# Nanobody mutations against a Nocardia DUF4367 protein

The target is a DUF4367 domain-containing protein from Nocardia, and the sequence used here may cover only one of its domains.

Target sequence: MTDIDEAEITTELVLATGEAAAVAYPDWTHAVSTRVQTSRGVSTTIVVAYRGEEGSVVSLFDHRDISHRVRRNSNKLFIAQGEEWAGMKCTVARSGKFRIEYSYDSDEAIRWTNQVFSGLTPEETVEILRPQEM

Starting nanobody (VHH): QVQLQESGGGLVQAGGSLRLSCAASGSDLSDDLMGWYRQAPGKQREFVAISDDEKGYYAGSVKGRFTISRDNAKNTVYLQMNSLEPEDTAVYYCNVMDDEGQYWGQGTQVTVSA

Co-folded model of the target and the binder:
């Protein structure tokens, strides 16, 4: 139990996820940010943006402030919830509707992150993370 | 590569105070979460406190008694521990979460005698 405000953290994560999506597609419709625990004390985050049927893994190399906000808030959520899940994915619609889903299965969760850890192509990652209807 | 050095642990009687410090070197950590975890003998490591660049966050068991602060110019995070109880006895670890993962210090022993 902590004094971390999960509602505030979730709001910031949702906002940052949408900002990241806009880097790839100004007219984005959906976005997914993930946090995956790859080993004890090591984690990764990515954002995938969608514009209708199109999707891409967002490059935030030139947008460090956005990248830091996604990572910082997903890290805080992990701590607030007891550091137990293997993966988290935050799905955001342009409307502001959102859903957060967790996995406690490391073999499942590793597929939610970048190619270095998942072994998946960016195209495969886009399809795995593609949101169902919201 | 980040290196963390804790200091300030020791033996104190219940009701006493200690101040832990953790100096970080190797890179600028102003945007990272910095904090403290602890591990008592035979127990799993547990969260104590973290600080972002705006405020501190605490485990319920220490809130009101412990205060985290940071000095970004020195890349240093502090933990002021007041009203110490025997249950606070543990090795306290400094922790930094950056873009690549977590870094841990070697730990500093805090022992609170009845």

The target's site centered on a helical stretch running from His68 to Ile79, flanked by Glu83, the N-terminal residues Met1 to Ile4, and a patch around Gly41. Numbering is sequential along each chain and follows no antibody scheme.

All structures were predicted, and every effect on binding was computed from them rather than measured. Each mutant was built on and compared with the current lead, initially the starting nanobody. Mutations always refer to the binder.

## Asp99Glu

Asp99 in CDR3 lay against target Arg71, formed a salt bridge with it and hydrogen-bonded to His68. Lengthening it to glutamate was predicted to be harmless but no help, so the current lead stayed. Glu99 kept the packing on Arg71 and lost both polar links, which suggested that they contributed little here.

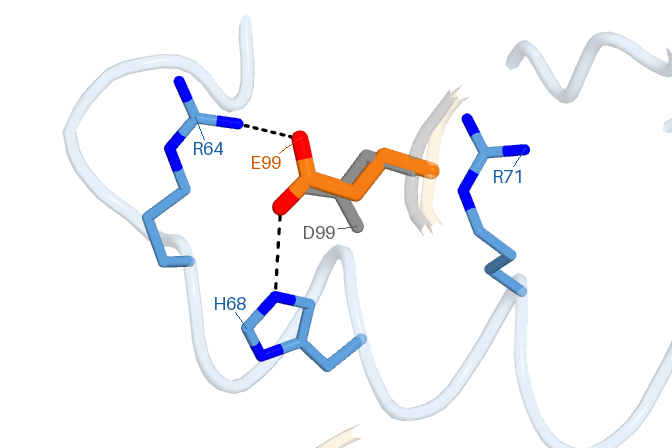
Asp99Glu beside target Arg64, His68 and Arg71, with the old side chain gray, the new one orange and target residues blue. In every panel, a dashed line is a polar contact in that particular model; the text follows the consensus of the predictions, so the two can differ.

## Tyr58Gln

Tyr58 in CDR2 rested on target Asp3 and hydrogen-bonded to it, including backbone to backbone. Glutamine was predicted to be harmful and was dropped. The mutant could not be placed reliably on the target. Glutamine has the same backbone groups, so the tyrosine ring may have helped hold them in position.

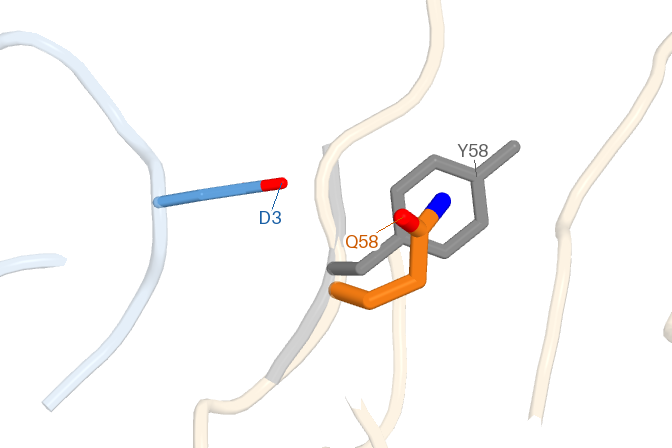
Tyr58Gln with target Asp3.

## Met97Trp

Met97 in CDR3 touched Asn75 and Ile79 on the target helix. Tryptophan was predicted to be helpful, and this mutant became the current lead. Trp97 kept both neighbors and also reached Phe78 and Glu83. Its broad ring probably covered more of the hydrophobic Phe78–Ile79 patch than the slender methionine could.

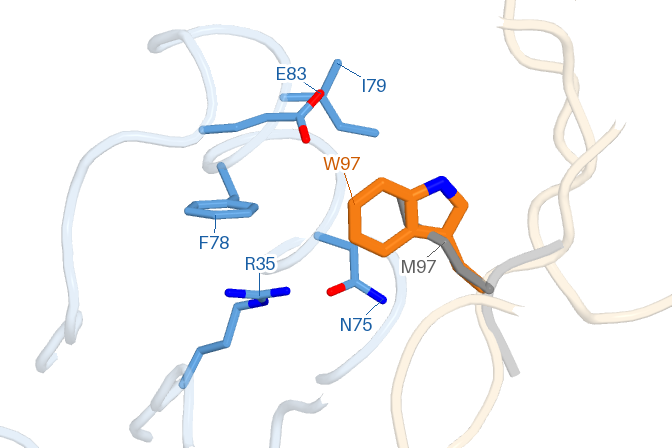
Met97Trp among target Arg35, Asn75, Phe78, Ile79 and Glu83.

## Leu33Asn

Leu33 in CDR1 packed against target Arg72 and Lys76. The prediction for asparagine was severely harmful, and the leucine stayed. No dependable binding pose emerged. Arginine and lysine carry their charges on long hydrocarbon stems, which likely suited leucine better than a short polar amide.

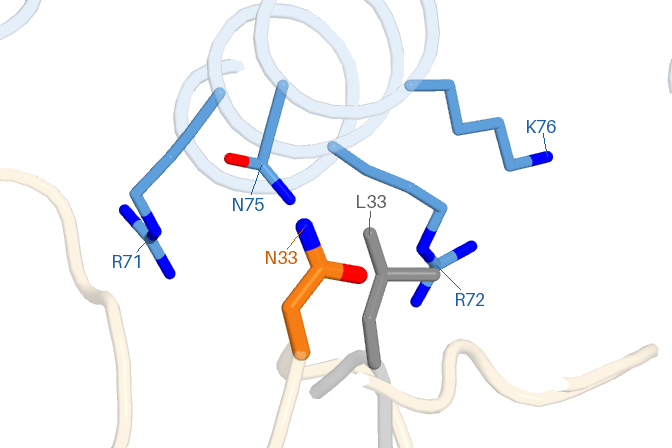
Leu33Asn near target Arg71, Arg72, Asn75 and Lys76.

## Asp98Thr

Asp98 in CDR3 only grazed target Arg71. Replacing it with threonine was predicted to be helpful, and the current lead now carried both Trp97 and Thr98. Thr98 was just as marginal a neighbor of Arg71, so its contacts did not explain the gain. An effect on loop shape was one possibility.

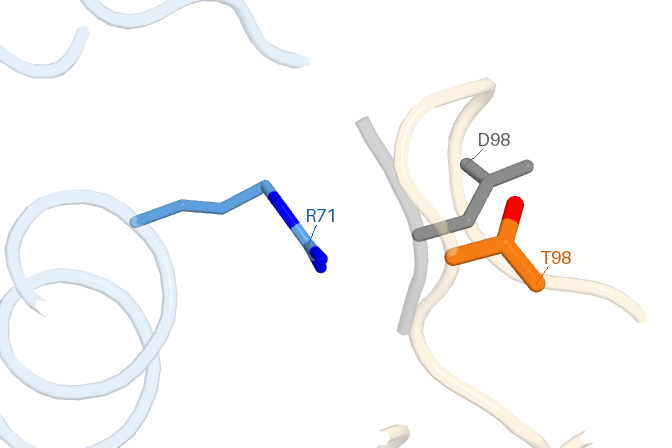
Asp98Thr with target Arg71.

## Trp97Met

With Thr98 beside it, Trp97 contacted target Asn75, Phe78, Ile79 and Glu83, and its backbone hydrogen-bonded to Arg71. Going back to methionine was predicted to be harmful, so tryptophan was retained. Met97 preserved the backbone bond but no longer reached Phe78 or Glu83, again pointing to the value of the larger ring.

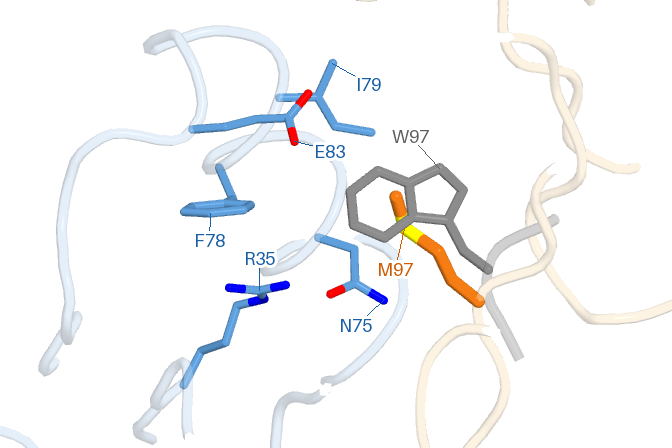
Trp97Met among target Arg35, Asn75, Phe78, Ile79 and Glu83.

## Tyr58His

Histidine next replaced Tyr58, which still packed against and hydrogen-bonded to target Asp3. The swap was predicted to be harmless, though without an advantage it was not adopted. His58 lost the packing but kept both backbone hydrogen bonds. A smaller aromatic ring was apparently enough to support that pairing.

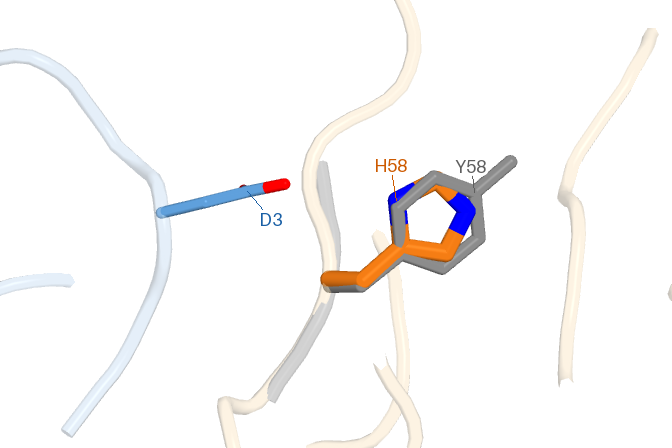
Tyr58His with target Asp3.

## Trp97Ile

Isoleucine was tried in place of Trp97, which spanned target Asn75, Phe78, Ile79 and Glu83. This was predicted to be very harmful, and the current lead stood. Ile97 merely brushed Asn75 and Ile79, and the backbone bond to Arg71 disappeared. Hydrophobicity alone seemed insufficient, since the order of tryptophan, methionine and isoleucine followed their reach.

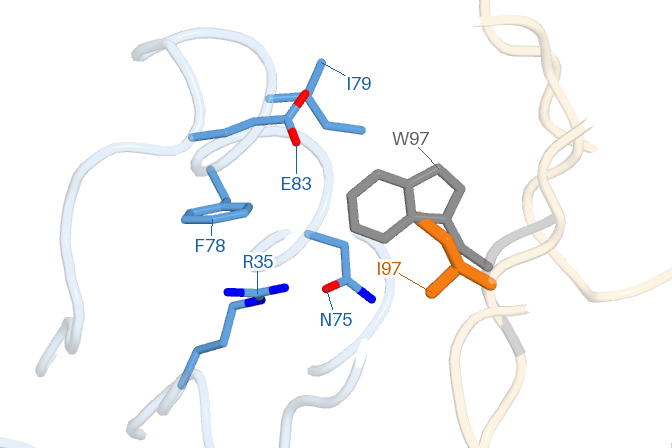
Trp97Ile among target Arg35, Asn75, Phe78, Ile79 and Glu83.

## Gly101Glu

Gly101 in CDR3 made only glancing contact with target Gly41 and Val42. Glutamate here was predicted to be harmful and was discarded. Yet Glu101 packed on Val42, binder Asp99 gained a hydrogen bond to target His68, and binder Glu100 paired its backbone with target Ser43. These additions did not account for the loss, although the loop may have relied on glycine's flexibility.

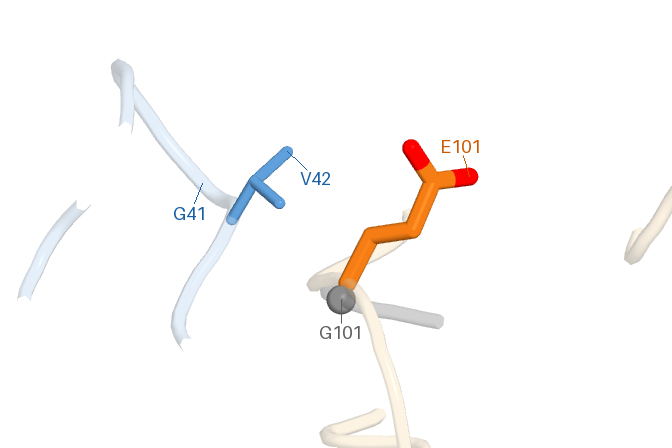
Gly101Glu beside target Gly41 and Val42.

## Asp99Glu in the Trp97+Thr98 background

In the current lead, Asp99 had its packing and salt bridge with target Arg71 but no bond to His68. This time glutamate was predicted to be helpful, and it joined Trp97 and Thr98 in a new lead. As before, Glu99 simply lay against Arg71 without a salt bridge, leaving the improvement unexplained by its contacts. The differing outcomes suggested that its effect depended on the neighboring CDR3 residues.

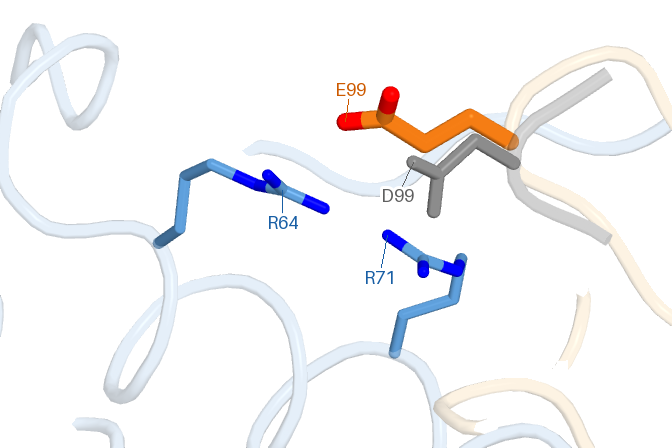
Asp99Glu beside target Arg64 and Arg71.

## Leu33Val

Leu33, still seated on target Arg72 and Lys76, was shortened to valine. A strongly harmful effect was predicted, and the mutation was rejected. The complex had no trustworthy pose. Valine is also hydrophobic, so leucine's length and shape probably mattered along with its nonpolar character.

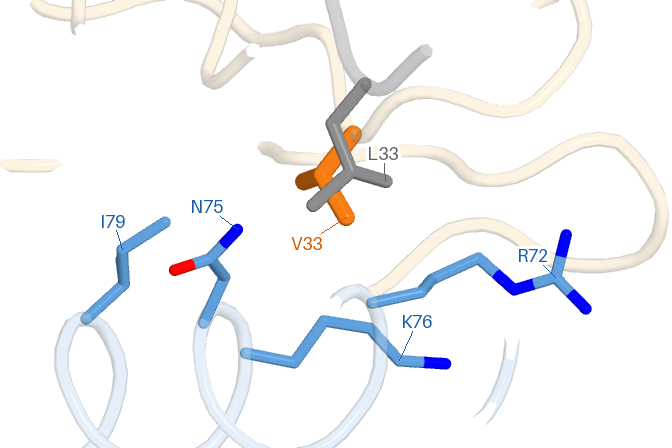
Leu33Val near target Arg72, Asn75, Lys76 and Ile79.

## Leu33His

Histidine was then placed where Leu33 met target Arg72 and Lys76. It too was predicted to be highly harmful, leaving the current lead unchanged. Once more the binding pose was uncertain. A flat, polar ring was presumably a poor substitute for leucine's branched hydrocarbon against these two side chains.

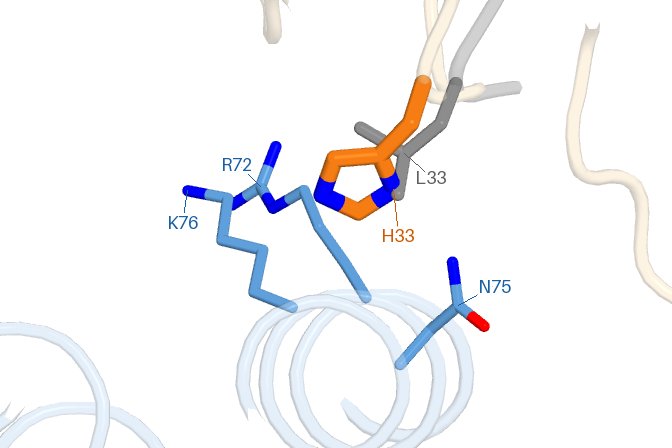
Leu33His near target Arg72, Asn75 and Lys76.

## Lys55Arg

Lys55 in CDR2 scarcely reached target Glu8. Arginine was predicted to be harmless, with no clear benefit, and was not carried forward. Arg55 did form a salt bridge with Glu8. Such a pair at the interface edge may gain little because water competes for both charges.

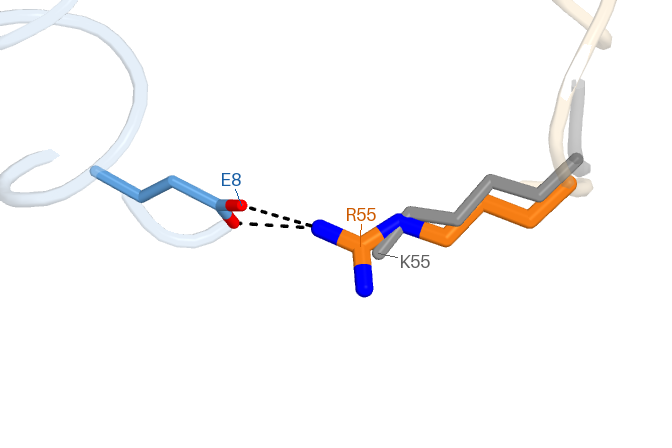
Lys55Arg with target Glu8.

## Ala59Met

Ala59 in CDR2 sat at the fringe of target Met1 and Thr2. The prediction for methionine was neutral, so alanine remained. Met59 made the same faint contacts, suggesting that the extra length found nothing to fill.

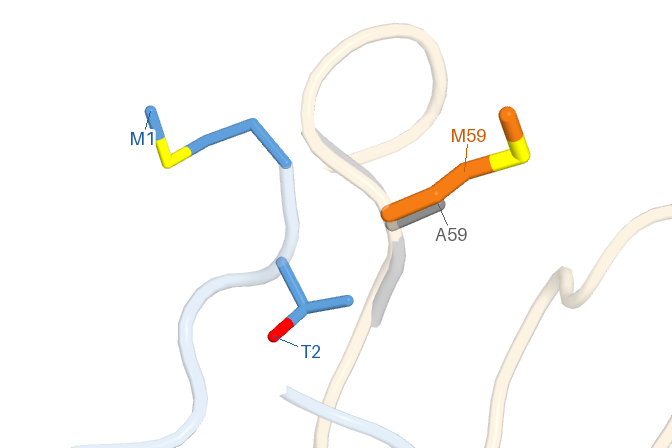
Ala59Met beside target Met1 and Thr2.

## Tyr58Trp

Tyr58, the backbone partner of target Asp3, was enlarged to tryptophan. This was predicted to be markedly harmful and was not kept. Trp58 packed on Met1, Thr2 and Asp3 and still hydrogen-bonded to Asp3, but its backbone now paired with Thr2.

Binder Gly56 and Tyr57 also picked up Thr2, while binder Phe47 switched from Thr2 to Ile4 and binder Gly60 lost its backbone bond to Met1. The bulkier ring appeared to push the target's N-terminus out of register.

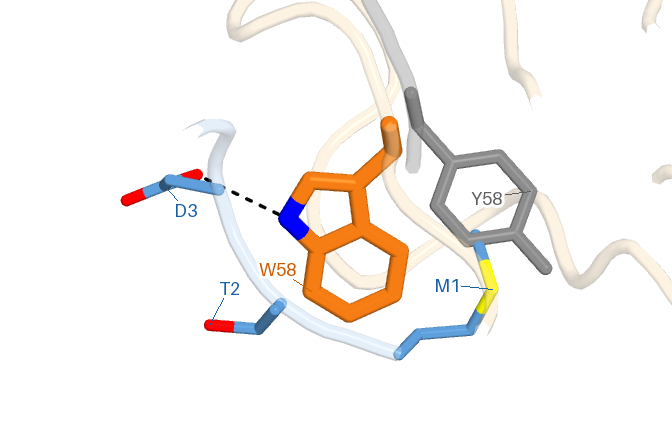
Tyr58Trp with target Met1, Thr2 and Asp3.

## What the target wants from a binder

The best design was Met97Trp+Asp98Thr+Asp99Glu. It was predicted to bind far better than the starting nanobody, with moderate confidence in the modelled interface.

Final sequence: QVQLQESGGGLVQAGGSLRLSCAASGSDLSDDLMGWYRQAPGKQREFVAISDDEKGYYAGSVKGRFTISRDNAKNTVYLQMNSLEPEDTAVYYCNVWTEEGQYWGQGTQVTVSA

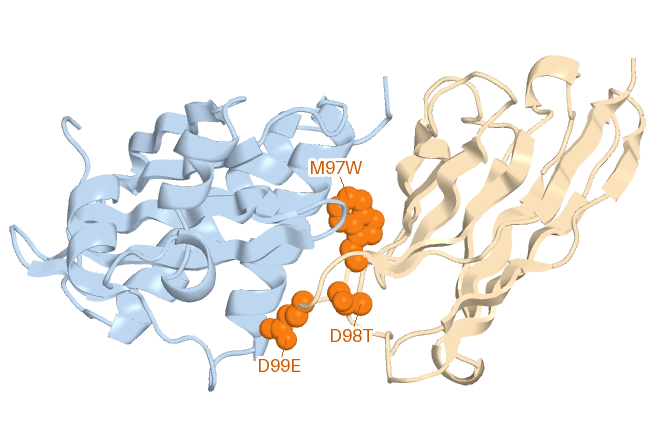
The final complex, with the target pale blue, the binder pale orange and side chains that differ from the start as orange spheres.

On the target helix, the predictions favored a large aromatic at binder position 97 to cover Asn75, Phe78 and Ile79, and leucine at 33 against Arg72 and Lys76. At the target's N-terminus, they favored tyrosine or histidine at 58, with its backbone paired to Asp3. Threonine at 98 and then glutamate at 99 were preferred near target Arg71, for reasons the contacts left open.

Several unmutated binder residues completed the modelled interface, though their importance was untested. Asp32, Asp52 and Lys63 formed salt bridges with target Arg71, Lys76 and Asp3, respectively. Tyr37 and Tyr57 hydrogen-bonded to target Glu83 and Lys76, Phe47 packed on Thr2 and Ile79, and the backbones of Gly60 and Gln102 paired with Met1 and Gly41.

The predictions argued against smaller side chains at 97, asparagine, valine or histidine at 33, glutamine or tryptophan at 58, and glutamate at 101. Arginine at 55 and methionine at 59 offered no predicted gain. Overall, they favored a close fit on the helix and an undisturbed N-terminal pairing over simply adding contacts.